# Substitutions in a minibinder against a cyanophage beta-barrel protein

The target is the cyanophage outer membrane protein-like beta-barrel domain-containing protein from unclassified Synechococcus.

Target sequence: MEAGEFDFTPLLTVEGHVGFDDNLEIPEKHIAADFLIGGEFAWGLGNAKQFSLSAFVGPALVRGGAEHFYGEIHAEDHSEEEHEAHPTRSRVDFKAYLEANYKHSDRLSLQAYWNPYLVTSDELEFHAEENEWEKFESKGIKNELGAKVKYAFGDGDVDFGLGDSVSDLIDGAYVSVDHRQGWGVDGVFIGNYTDPRLGVGFNYGETSFQVEAGPRYYTPGSYASDLDSRTDFAGEIIISRPVNEDIEFFAHWKVVYSWDKTEGWGRGYQHHVGTGITYKL

Starting binder sequence: MTREDFKKQLQQVAEYMREEGDTSDAHIDEMGQAFAKSYRLYRRSLAEAGEIEDDKSDEEILAMGRRFAYYLRDNPDVDVDVDLFLEVGNR

Predicted structure:
């Protein structure tokens, strides 16, 4: 992209995804469908440098556990005394993705992102220790903010993609560090994590693959302030393929493995699997 | 778990239901599941005390909870107690 060159691509993304969170003391599941509209802006800065900005917003149709709908920072309210499952829920929430990407070179990129999520209803919880129902005031805006640095080895090239919906073509090996912090409704800190990862991106025909994995260092938030930090393992596979000049197919599989014996945390796997399309408007 | 405890749980769900004001079938179904859970717990406590045999299926209990939730949707000012739940749930 030449210095001073500008590009805007208006986009529509439709994604269906499921989550299985067996790494909680009480396993939970959810299914969701996201309908997001937005676009990508790109600016050439010269000398192989580029800035880009991606923004998407839209409704999310969700059924299942509330804590897992929009992020991976959500173990904060599960204690041994609160093991009861919630009633199965359905609602329409709203979500957005905002990403700023700076490609410094073919080998080095920096990203900052903001993922606001509007929860449209409170929850009713059963507290077994007290034998009573209590309202959990979950209605409102949750926020996740983060930053990622990515360094490509060999003949690899760093590229920026959409969060969970679209990935750029990646060829070769890379390393990354991603840091994300979350705030629940009313600005309550719900934890953070830091993911150093190794990854590889490659093409097979028109199909792009990205595979990455590494440890996740998790710090609990205010609701779980009596728990110690822990280390999980996190991995991700991203697949994308153009269907035609206007439509790109994507799929992703995110996995977390929680093996630490730290009391108050669940152990096992978390799986999030999604697929959808991005349509060029 | 006492009859008074069960009454409190019914009232807690009903109060939440009234505060939210959501009349969609999805919300009422969620509330019905909550009423059913409370009633199952109450029946278990009575069975442990030897006062009943807990011979109702989960399907029957859920149906009772749902009937009560729909009843409360249609009758928002009614006083909630155990006798009302049993009357409506067994219709």
């Amino acid at each position: 992209m030449e210095a001073g060159e500008f590009d805007f691509t208006p986009l529509l993304t439709v994604e269906g995804h499921v989550g299985f969170d067996d790494n909680l003391e009480i396993p939970e599941k959810h299914i969701a469908a996201d309908f997001l509209i937005g676009g990508e802006f790109a600016w050439g800065l010269g000398n192989a440098k580029q800035f880009s900005l991606s923004a998407f917003v839209g409704p999310a149709l969700v059924r299942g556990g509330a804590e897992h709908f929009y992020g991976e920072i959500h173990a904060e309210d599960h204690s041994e005394e609160e093991h009861e499952a919630h009633p199965t829920r359905s609602r329409v929430d709203f979500k957005a993705y905002l990403e700023a990407n700076y490609k410094h070179s073919d080998r080095l990129s920096l990203q900052a992102y903001w993922n606001p999520y509007l929860v449209t209803s409170d929850e009713l919880e059963f507290h077994a220790e007290e034998n009573e129902w209590e309202k959990f005031e979950s209605k409102g805006i949750k926020n996740e903010l983060g930053a990622k640095v990515k360094y490509a080895f060999g003949d690899g090239d760093v590229d920026f993609g959409l969060g969970d919906s679209v990935s750029d073509l990646i060829d070769g090996a890379y390393v990354s560090v991603d840091h994300r912090q979350g705030w629940g409704v009313d600005g309550v800190f719900i934890g953070n994590y830091t993911d150093p990862r190794l990854g590889v991106g490659f093409n097979y025909g028109e199909t792009s693959f990205q595979v990455e994995a590494g440890p996740r260092y998790y710090t609990p938030g205010s609701y779980a302030s009596d728990l110690d930090s822990r280390t999980d393992f996190a991995g991700e596979i991203i697949i994308s393929r153009p269907v035609n000049e206007d439509i790109e197919f994507f799929a992703h599989w995110k996995v977390v493995y929680s093996w630490d014996k730290t009391e108050g945390w669940g152990r096992g796997y978390q799986h999030h699997v999604g697929t959808g399309i991005t349509y060029k408007l | 778990m006492t009859r008074e405890d069960f009454k409190k749980q019914l009232q807690q769900v009903a109060e939440y239901m009234r505060e939210e004001g959501d009349t969609s079938d999805a919300h009422i179904d969620e509330m019905g599941q909550a009423f059913a859970k409370s009633y199952r717990l109450y029946r278990r406590s009575l069975a442990e005390a030897g006062e009943i045999e807990d011979d109702k299926s989960d399907e029957e209990i859920l149906a009772m909870g749902r009937r009560f939730a729909y009843y409360l949707r249609d009758n928002p000012d009614v006083d909630v107690d155990v006798d009302l739940f049993l009357e409506v749930g067994n219709r």

All structures and outcomes here are computed predictions, with no assay behind them.

Mutant 1. Gln12Ile + Glu20Trp is made on the starting binder, the initial template (the best design so far). In binder helix 1, Gln12 hydrogen-bonds to target Glu132 and the Trp133 backbone, while Glu20 lies near the like-charged target Asp122. Applied to the template, the pair is predicted to disfavor binding. Ile12 touches target Trp133 and Trp20 meets target Arg89, which may not make up for the hydrogen bonds lost with Gln12.

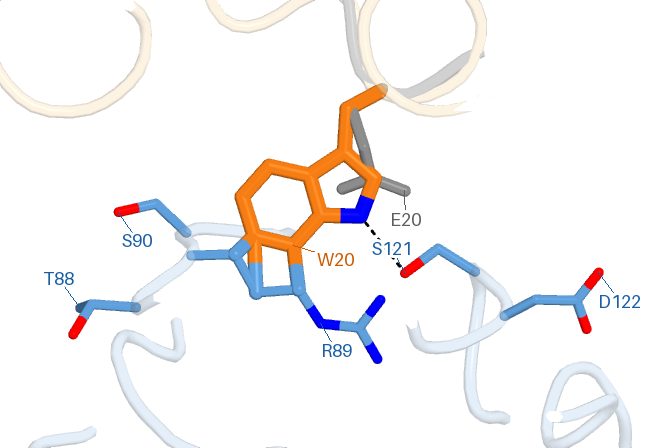
Glu20Trp near target Arg89 and Asp122, with the old binder laid onto the new pose (old side chain gray, new one orange, target residues blue). In every panel, a dashed line is a polar contact in that particular model; only those that persist from model to model count as bonds in the text.

Mutant 2. Glu19His + Glu20Ile replaces two helix 1 acids, one grazing target Lys135 and the other near target Asp122. So edited, the binder is expected to bind less strongly. Neither new side chain makes a firm contact, and binder Gln9 and Gln12 lose some packing. Removing the like charge beside Asp122 apparently is not enough.

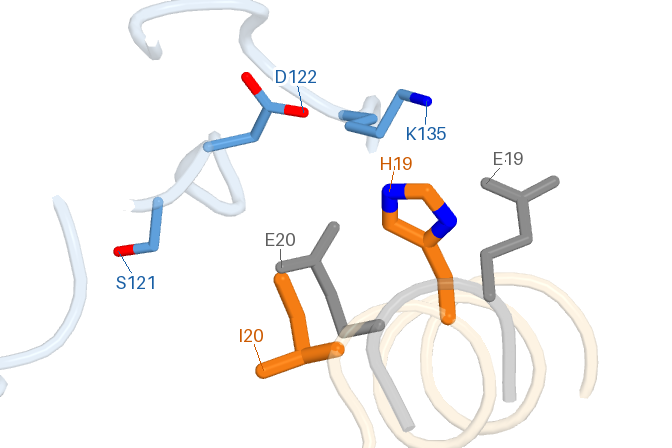
Glu19His + Glu20Ile with target Ser121, Asp122 and Lys135.

Mutant 3. Val13Ile + Tyr16Ser alters the middle of helix 1. Val13 rests on target Leu124 and Trp133, while Tyr16 lies against target Glu123, Leu124 and Lys135 and hydrogen-bonds to the Asp122 backbone. These interface substitutions strongly disfavor predicted binding. No reliable bound arrangement emerges, plausibly because serine cannot cover the surface that the ring does.

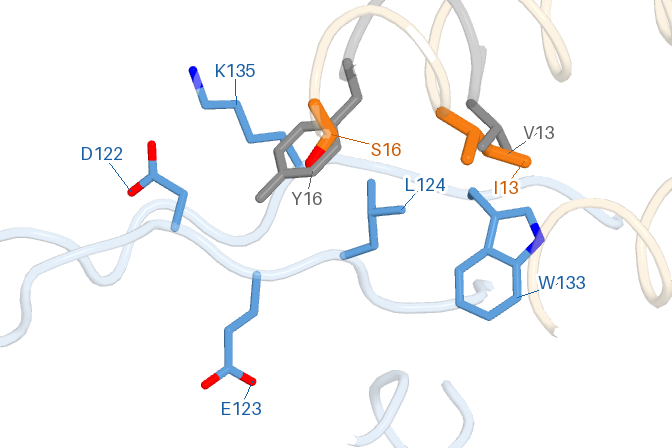
Val13Ile + Tyr16Ser with target Leu124, Trp133 and Lys135.

Mutant 4. Tyr16Asp + Glu30Leu replaces the ring over target Leu124 and a helix 2 glutamate that touches target Pro87 and forms a salt bridge with Arg89. On the template, the pair is predicted to disfavor binding heavily. The binder's placement becomes uncertain, perhaps because it gives up ring packing and a charge pair together.

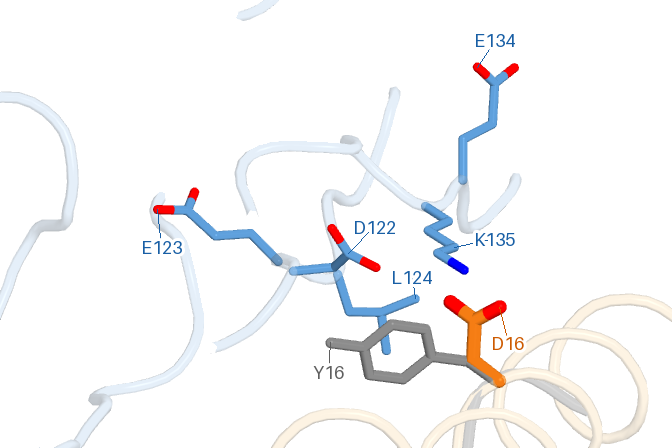
Tyr16Asp, laid onto the template's pose, near target Asp122, Leu124 and Lys135.

Mutant 5. Glu30Lys + Ala34Leu changes the helix 2 residues that meet target Arg89 and Trp133, respectively. This mutant is expected to bind far less strongly, and its contacts cannot be assigned. Lysine may repel the arginine, and leucine may crowd the space beside the tryptophan.

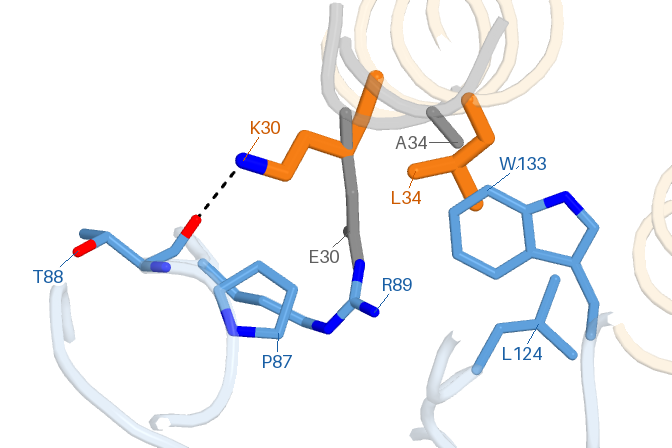
Glu30Lys + Ala34Leu with target Pro87, Arg89 and Trp133.

Mutant 6. Val13Tyr + Leu41Asn changes a hydrophobic contact on each of the two helices: Val13 on target Leu124 and Trp133, and Leu41 on target Phe126. Within the binding region, the pair greatly disfavors modelled binding. No trustworthy complex results. Tyrosine may be too bulky for its site, and asparagine too polar for the phenyl ring.

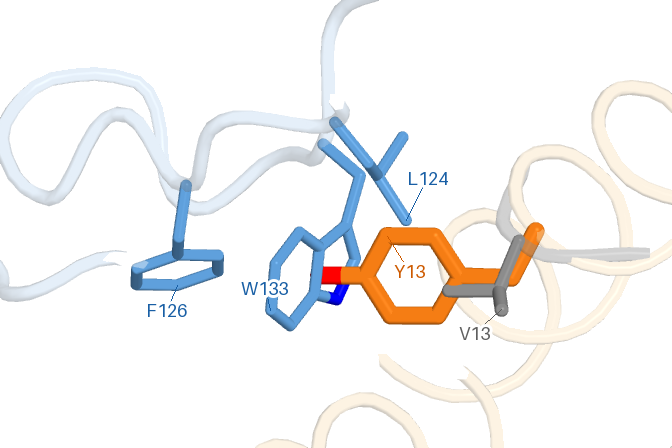
Val13Tyr, laid onto the template's pose, with target Leu124, Phe126 and Trp133.

Mutant 7. Gln12Phe + Tyr16Asn replaces the helix 1 residues that hydrogen-bond to the target backbone at Trp133 and Asp122. Applied to the template, it sharply disfavors predicted binding. The binding mode is unresolved, but phenylalanine cannot supply glutamine's hydrogen bonds, and asparagine probably leaves much of target Leu124 uncovered.

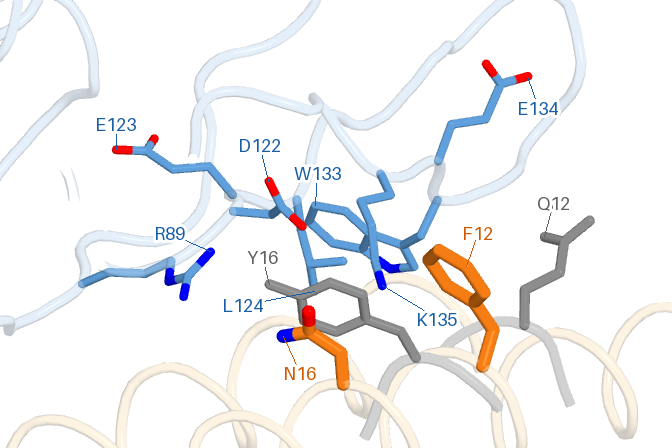
Gln12Phe + Tyr16Asn with target Asp122, Leu124 and Trp133.

Mutant 8. Glu19Tyr + Leu41Val changes a helix 1 residue that only brushes target Lys135 and the helix 2 leucine against target Phe126. With these substitutions, the binder is predicted to bind much more weakly. There are no dependable contacts to explain this, though valine may be too short to reach Phe126.

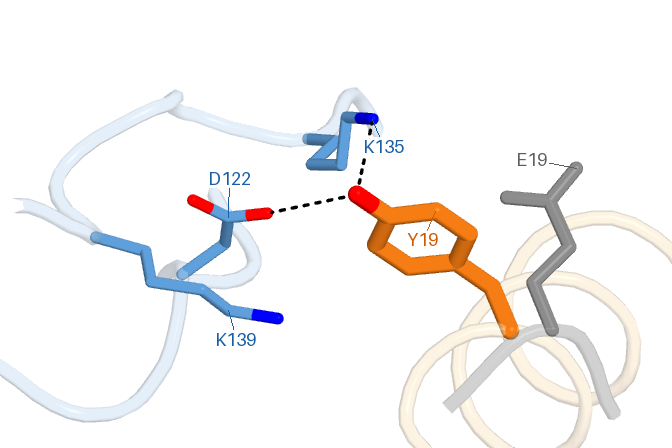
Glu19Tyr with target Asp122, Lys135 and Lys139.

Mutant 9. Tyr16His + Gln33Ile changes the ring on target Leu124 and a helix 2 glutamine that touches target Pro87 and hydrogen-bonds to the Thr88 backbone. At the interface, the pair strongly disfavors computed binding. The binder cannot be placed with confidence. Histidine's smaller, more polar ring may be a poor stand-in for tyrosine, although Ile33 could also contribute.

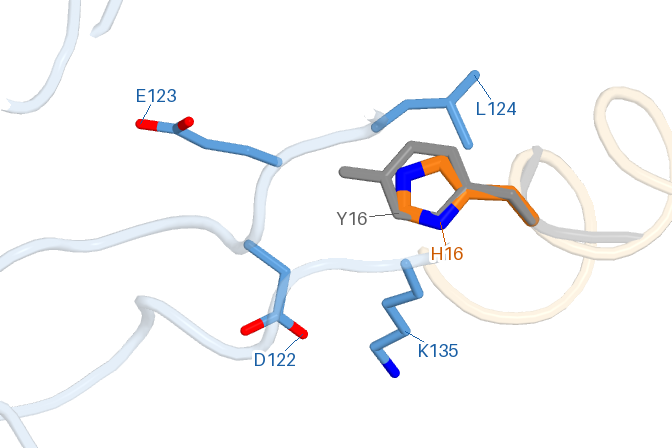
Tyr16His, laid onto the template's pose, with target Asp122, Glu123, Leu124 and Lys135.

Mutant 10. Glu30Tyr + Ser38Gly alters helix 2, where Glu30 pairs with target Arg89 and Ser38 hydrogen-bonds to target Trp133. Made on the template, it is predicted to disfavor binding. Tyr30 lies along target Pro87 to Arg89 and hydrogen-bonds to the Leu124 backbone, while Gly38 makes no stable contact. The gains seem not to offset losing the salt bridge, the serine's hydrogen bond and binder Tyr16's bond to target Asp122.

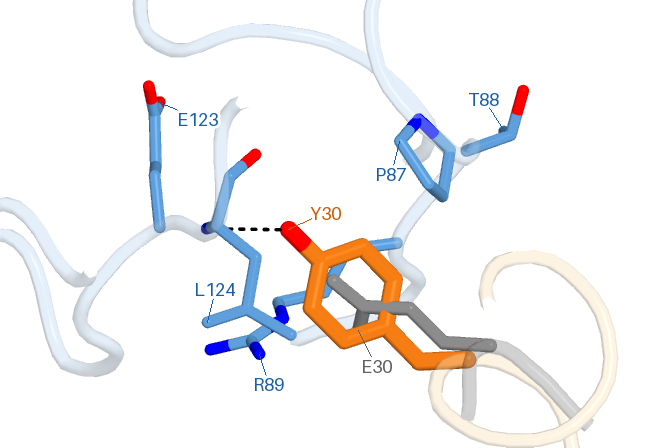
Glu30Tyr with target Pro87, Thr88, Arg89 and Leu124.

Mutant 11. Gln9Leu + Tyr16Glu replaces the helix 1 tyrosine along with Gln9, which contacts target Phe126 and Trp133 and hydrogen-bonds to the Asn131 backbone. The edited binder is expected to bind less strongly. Leu9 keeps both aromatic neighbors, and Glu16 still reaches target Leu124 and Lys135. Both positions lose their hydrogen bonds and position 16 loses its ring, which together may explain the drop.

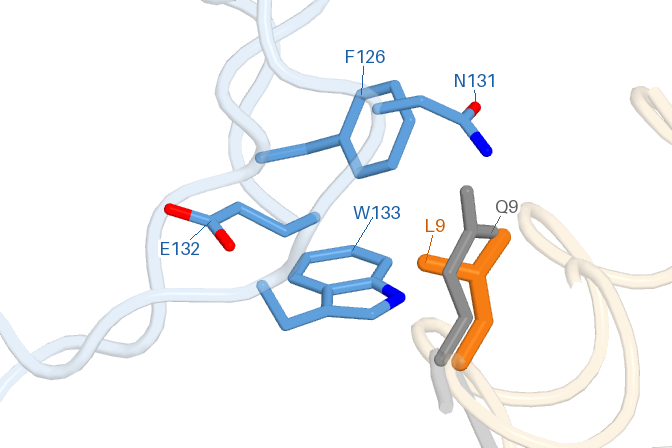
Gln9Leu with target Phe126, Asn131, Glu132 and Trp133.

Mutant 12. Tyr16Phe + Ala34Pro removes the hydroxyl from the tyrosine bonded to target Asp122 and replaces the alanine on target Trp133. Within the binding region, the pair favors predicted binding, and this mutant becomes the template. Phe16 lies against target Asp122, Glu123, Leu124 and Lys135, suggesting that the ring matters more than its hydroxyl. Pro34 touches target Pro87 and Leu124 as well as Trp133, and binder Glu30 gains a salt bridge to target Arg63 and hydrogen bonds to Ser90. Proline often disrupts helices, but its compact ring may fill this space well. Neither substitution can be credited alone.

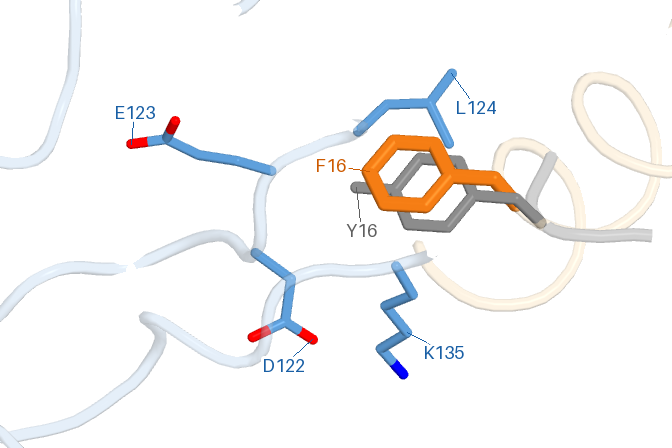
Tyr16Phe with target Asp122, Glu123, Leu124 and Lys135.

Mutant 13. Pro34Lys + Lys37Tyr changes the new proline and nearby Lys37, which lies across target Phe126 and Trp133 and forms a salt bridge with Glu84. Applied to the template, the pair is predicted to disfavor binding. Lys34 hydrogen-bonds to the target Leu124 backbone but leaves Pro87, and Tyr37 retains only the aromatic contacts. Binder Glu30 also loses its bonds to target Arg63 and Ser90, so lost polar pairings are a likely cause.

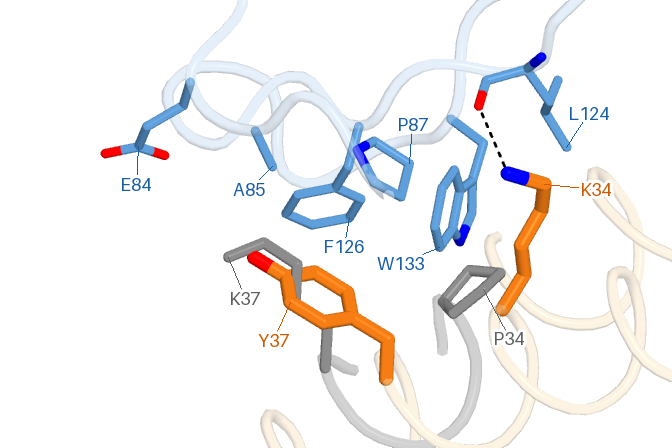
Pro34Lys + Lys37Tyr with target Glu84, Pro87, Leu124, Phe126 and Trp133.

Mutant 14. Glu19Lys + Glu30Asn replaces acids that, in this template, form salt bridges with target Lys135 and Arg63, respectively. So changed, the binder is expected to bind more weakly. Lys19 has no lasting contact, and Asn30 touches only target Arg89. These basic parts of the target appear to prefer acidic partners.

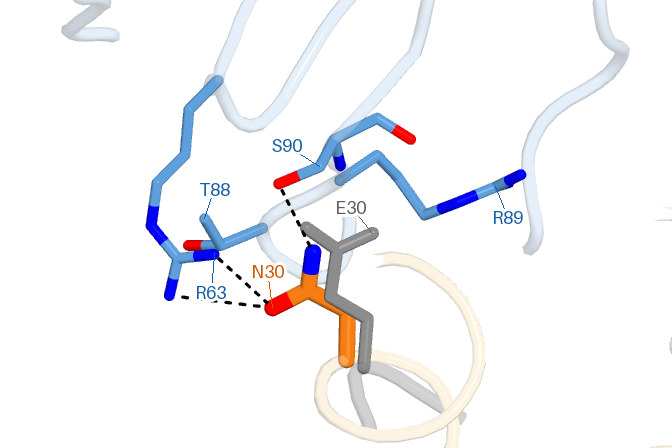
Glu30Asn with target Arg63, Arg89 and Ser90.

Mutant 15. Val13Tyr + Phe16His changes both helix 1 residues that rest on target Leu124. These interface substitutions strongly disfavor modelled binding, leaving no credible bound geometry. As in mutants 6 and 9, extra bulk at position 13 and a more polar ring at position 16 are plausible causes.

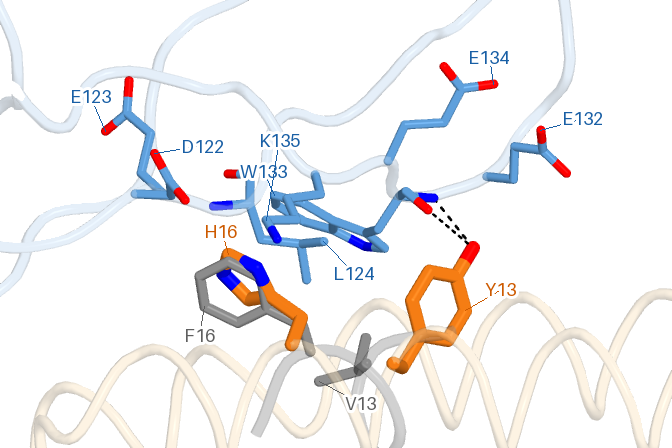
Val13Tyr + Phe16His with target Leu124, Trp133 and Lys135.

Mutant 16. His27Gln + Gln33Glu alters helix 2, where His27 has no consistent target contact and Gln33 meets target Pro87 and Thr88. Applied to the template, the pair is predicted to favor binding and is kept. Gln27 hydrogen-bonds to the target Ser90 backbone, while Glu33 makes no stable contact. Elsewhere, binder Glu20 gains bonds to target Ser121 and Lys139, and binder Asp22 pairs with target Arg89. The benefit may come from this wider polar network, though each substitution's share is unknown.

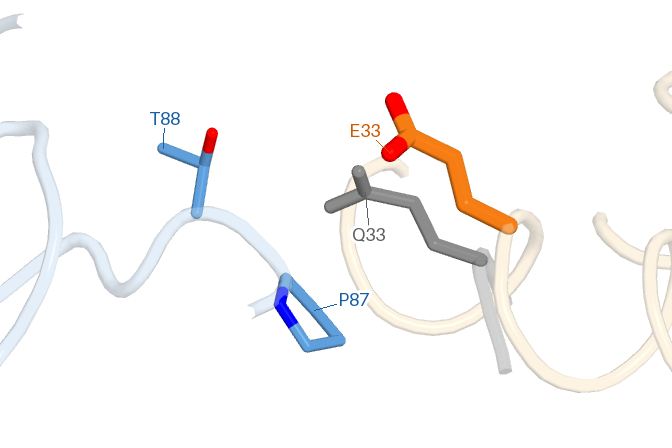
Gln33Glu with target Pro87 and Thr88.

The best design is mutant 16, which carries Tyr16Phe + His27Gln + Gln33Glu + Ala34Pro. It has a confidently modelled interface and is predicted to bind far better than the starting binder.

Final binder sequence: MTREDFKKQLQQVAEFMREEGDTSDAQIDEMGEPFAKSYRLYRRSLAEAGEIEDDKSDEEILAMGRRFAYYLRDNPDVDVDVDLFLEVGNR

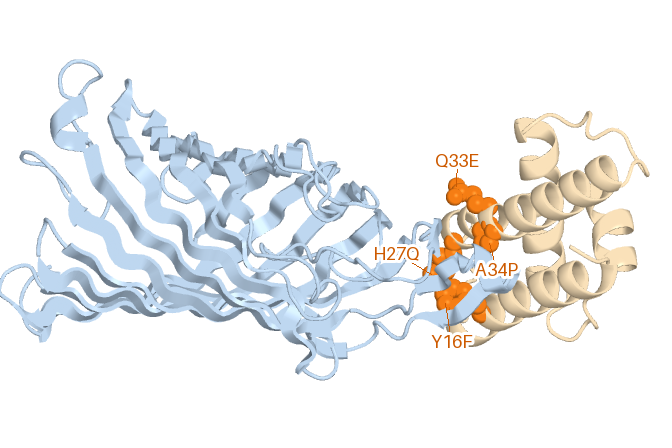
The final complex, with the target pale blue, the binder pale orange and the side chains that differ from the start as orange spheres.

Every substitution comes paired with another, so preferences at single positions are inferences. The predictions favor a close hydrophobic fit over target Leu124, Phe126 and Trp133. The binder provides it with a phenyl ring at 16, compact residues at 13 and 34 (valine and proline), and leucine at 41.

Around that core, they favor hydrogen bonds from binder Gln9, Gln12, Gln27 and Ser38, together with complementary charges. Binder Glu19, Glu20, Asp22 and Glu30 face the target's lysines and arginines, while binder Lys8 and Lys37 pair with target Glu132 and Glu84. The predictions argue against small or polar replacements for the ring at 16, bulky side chains at 13 or 34, a shorter or polar residue at 41, and trading the salt bridges at 30 and 37 for aromatic packing.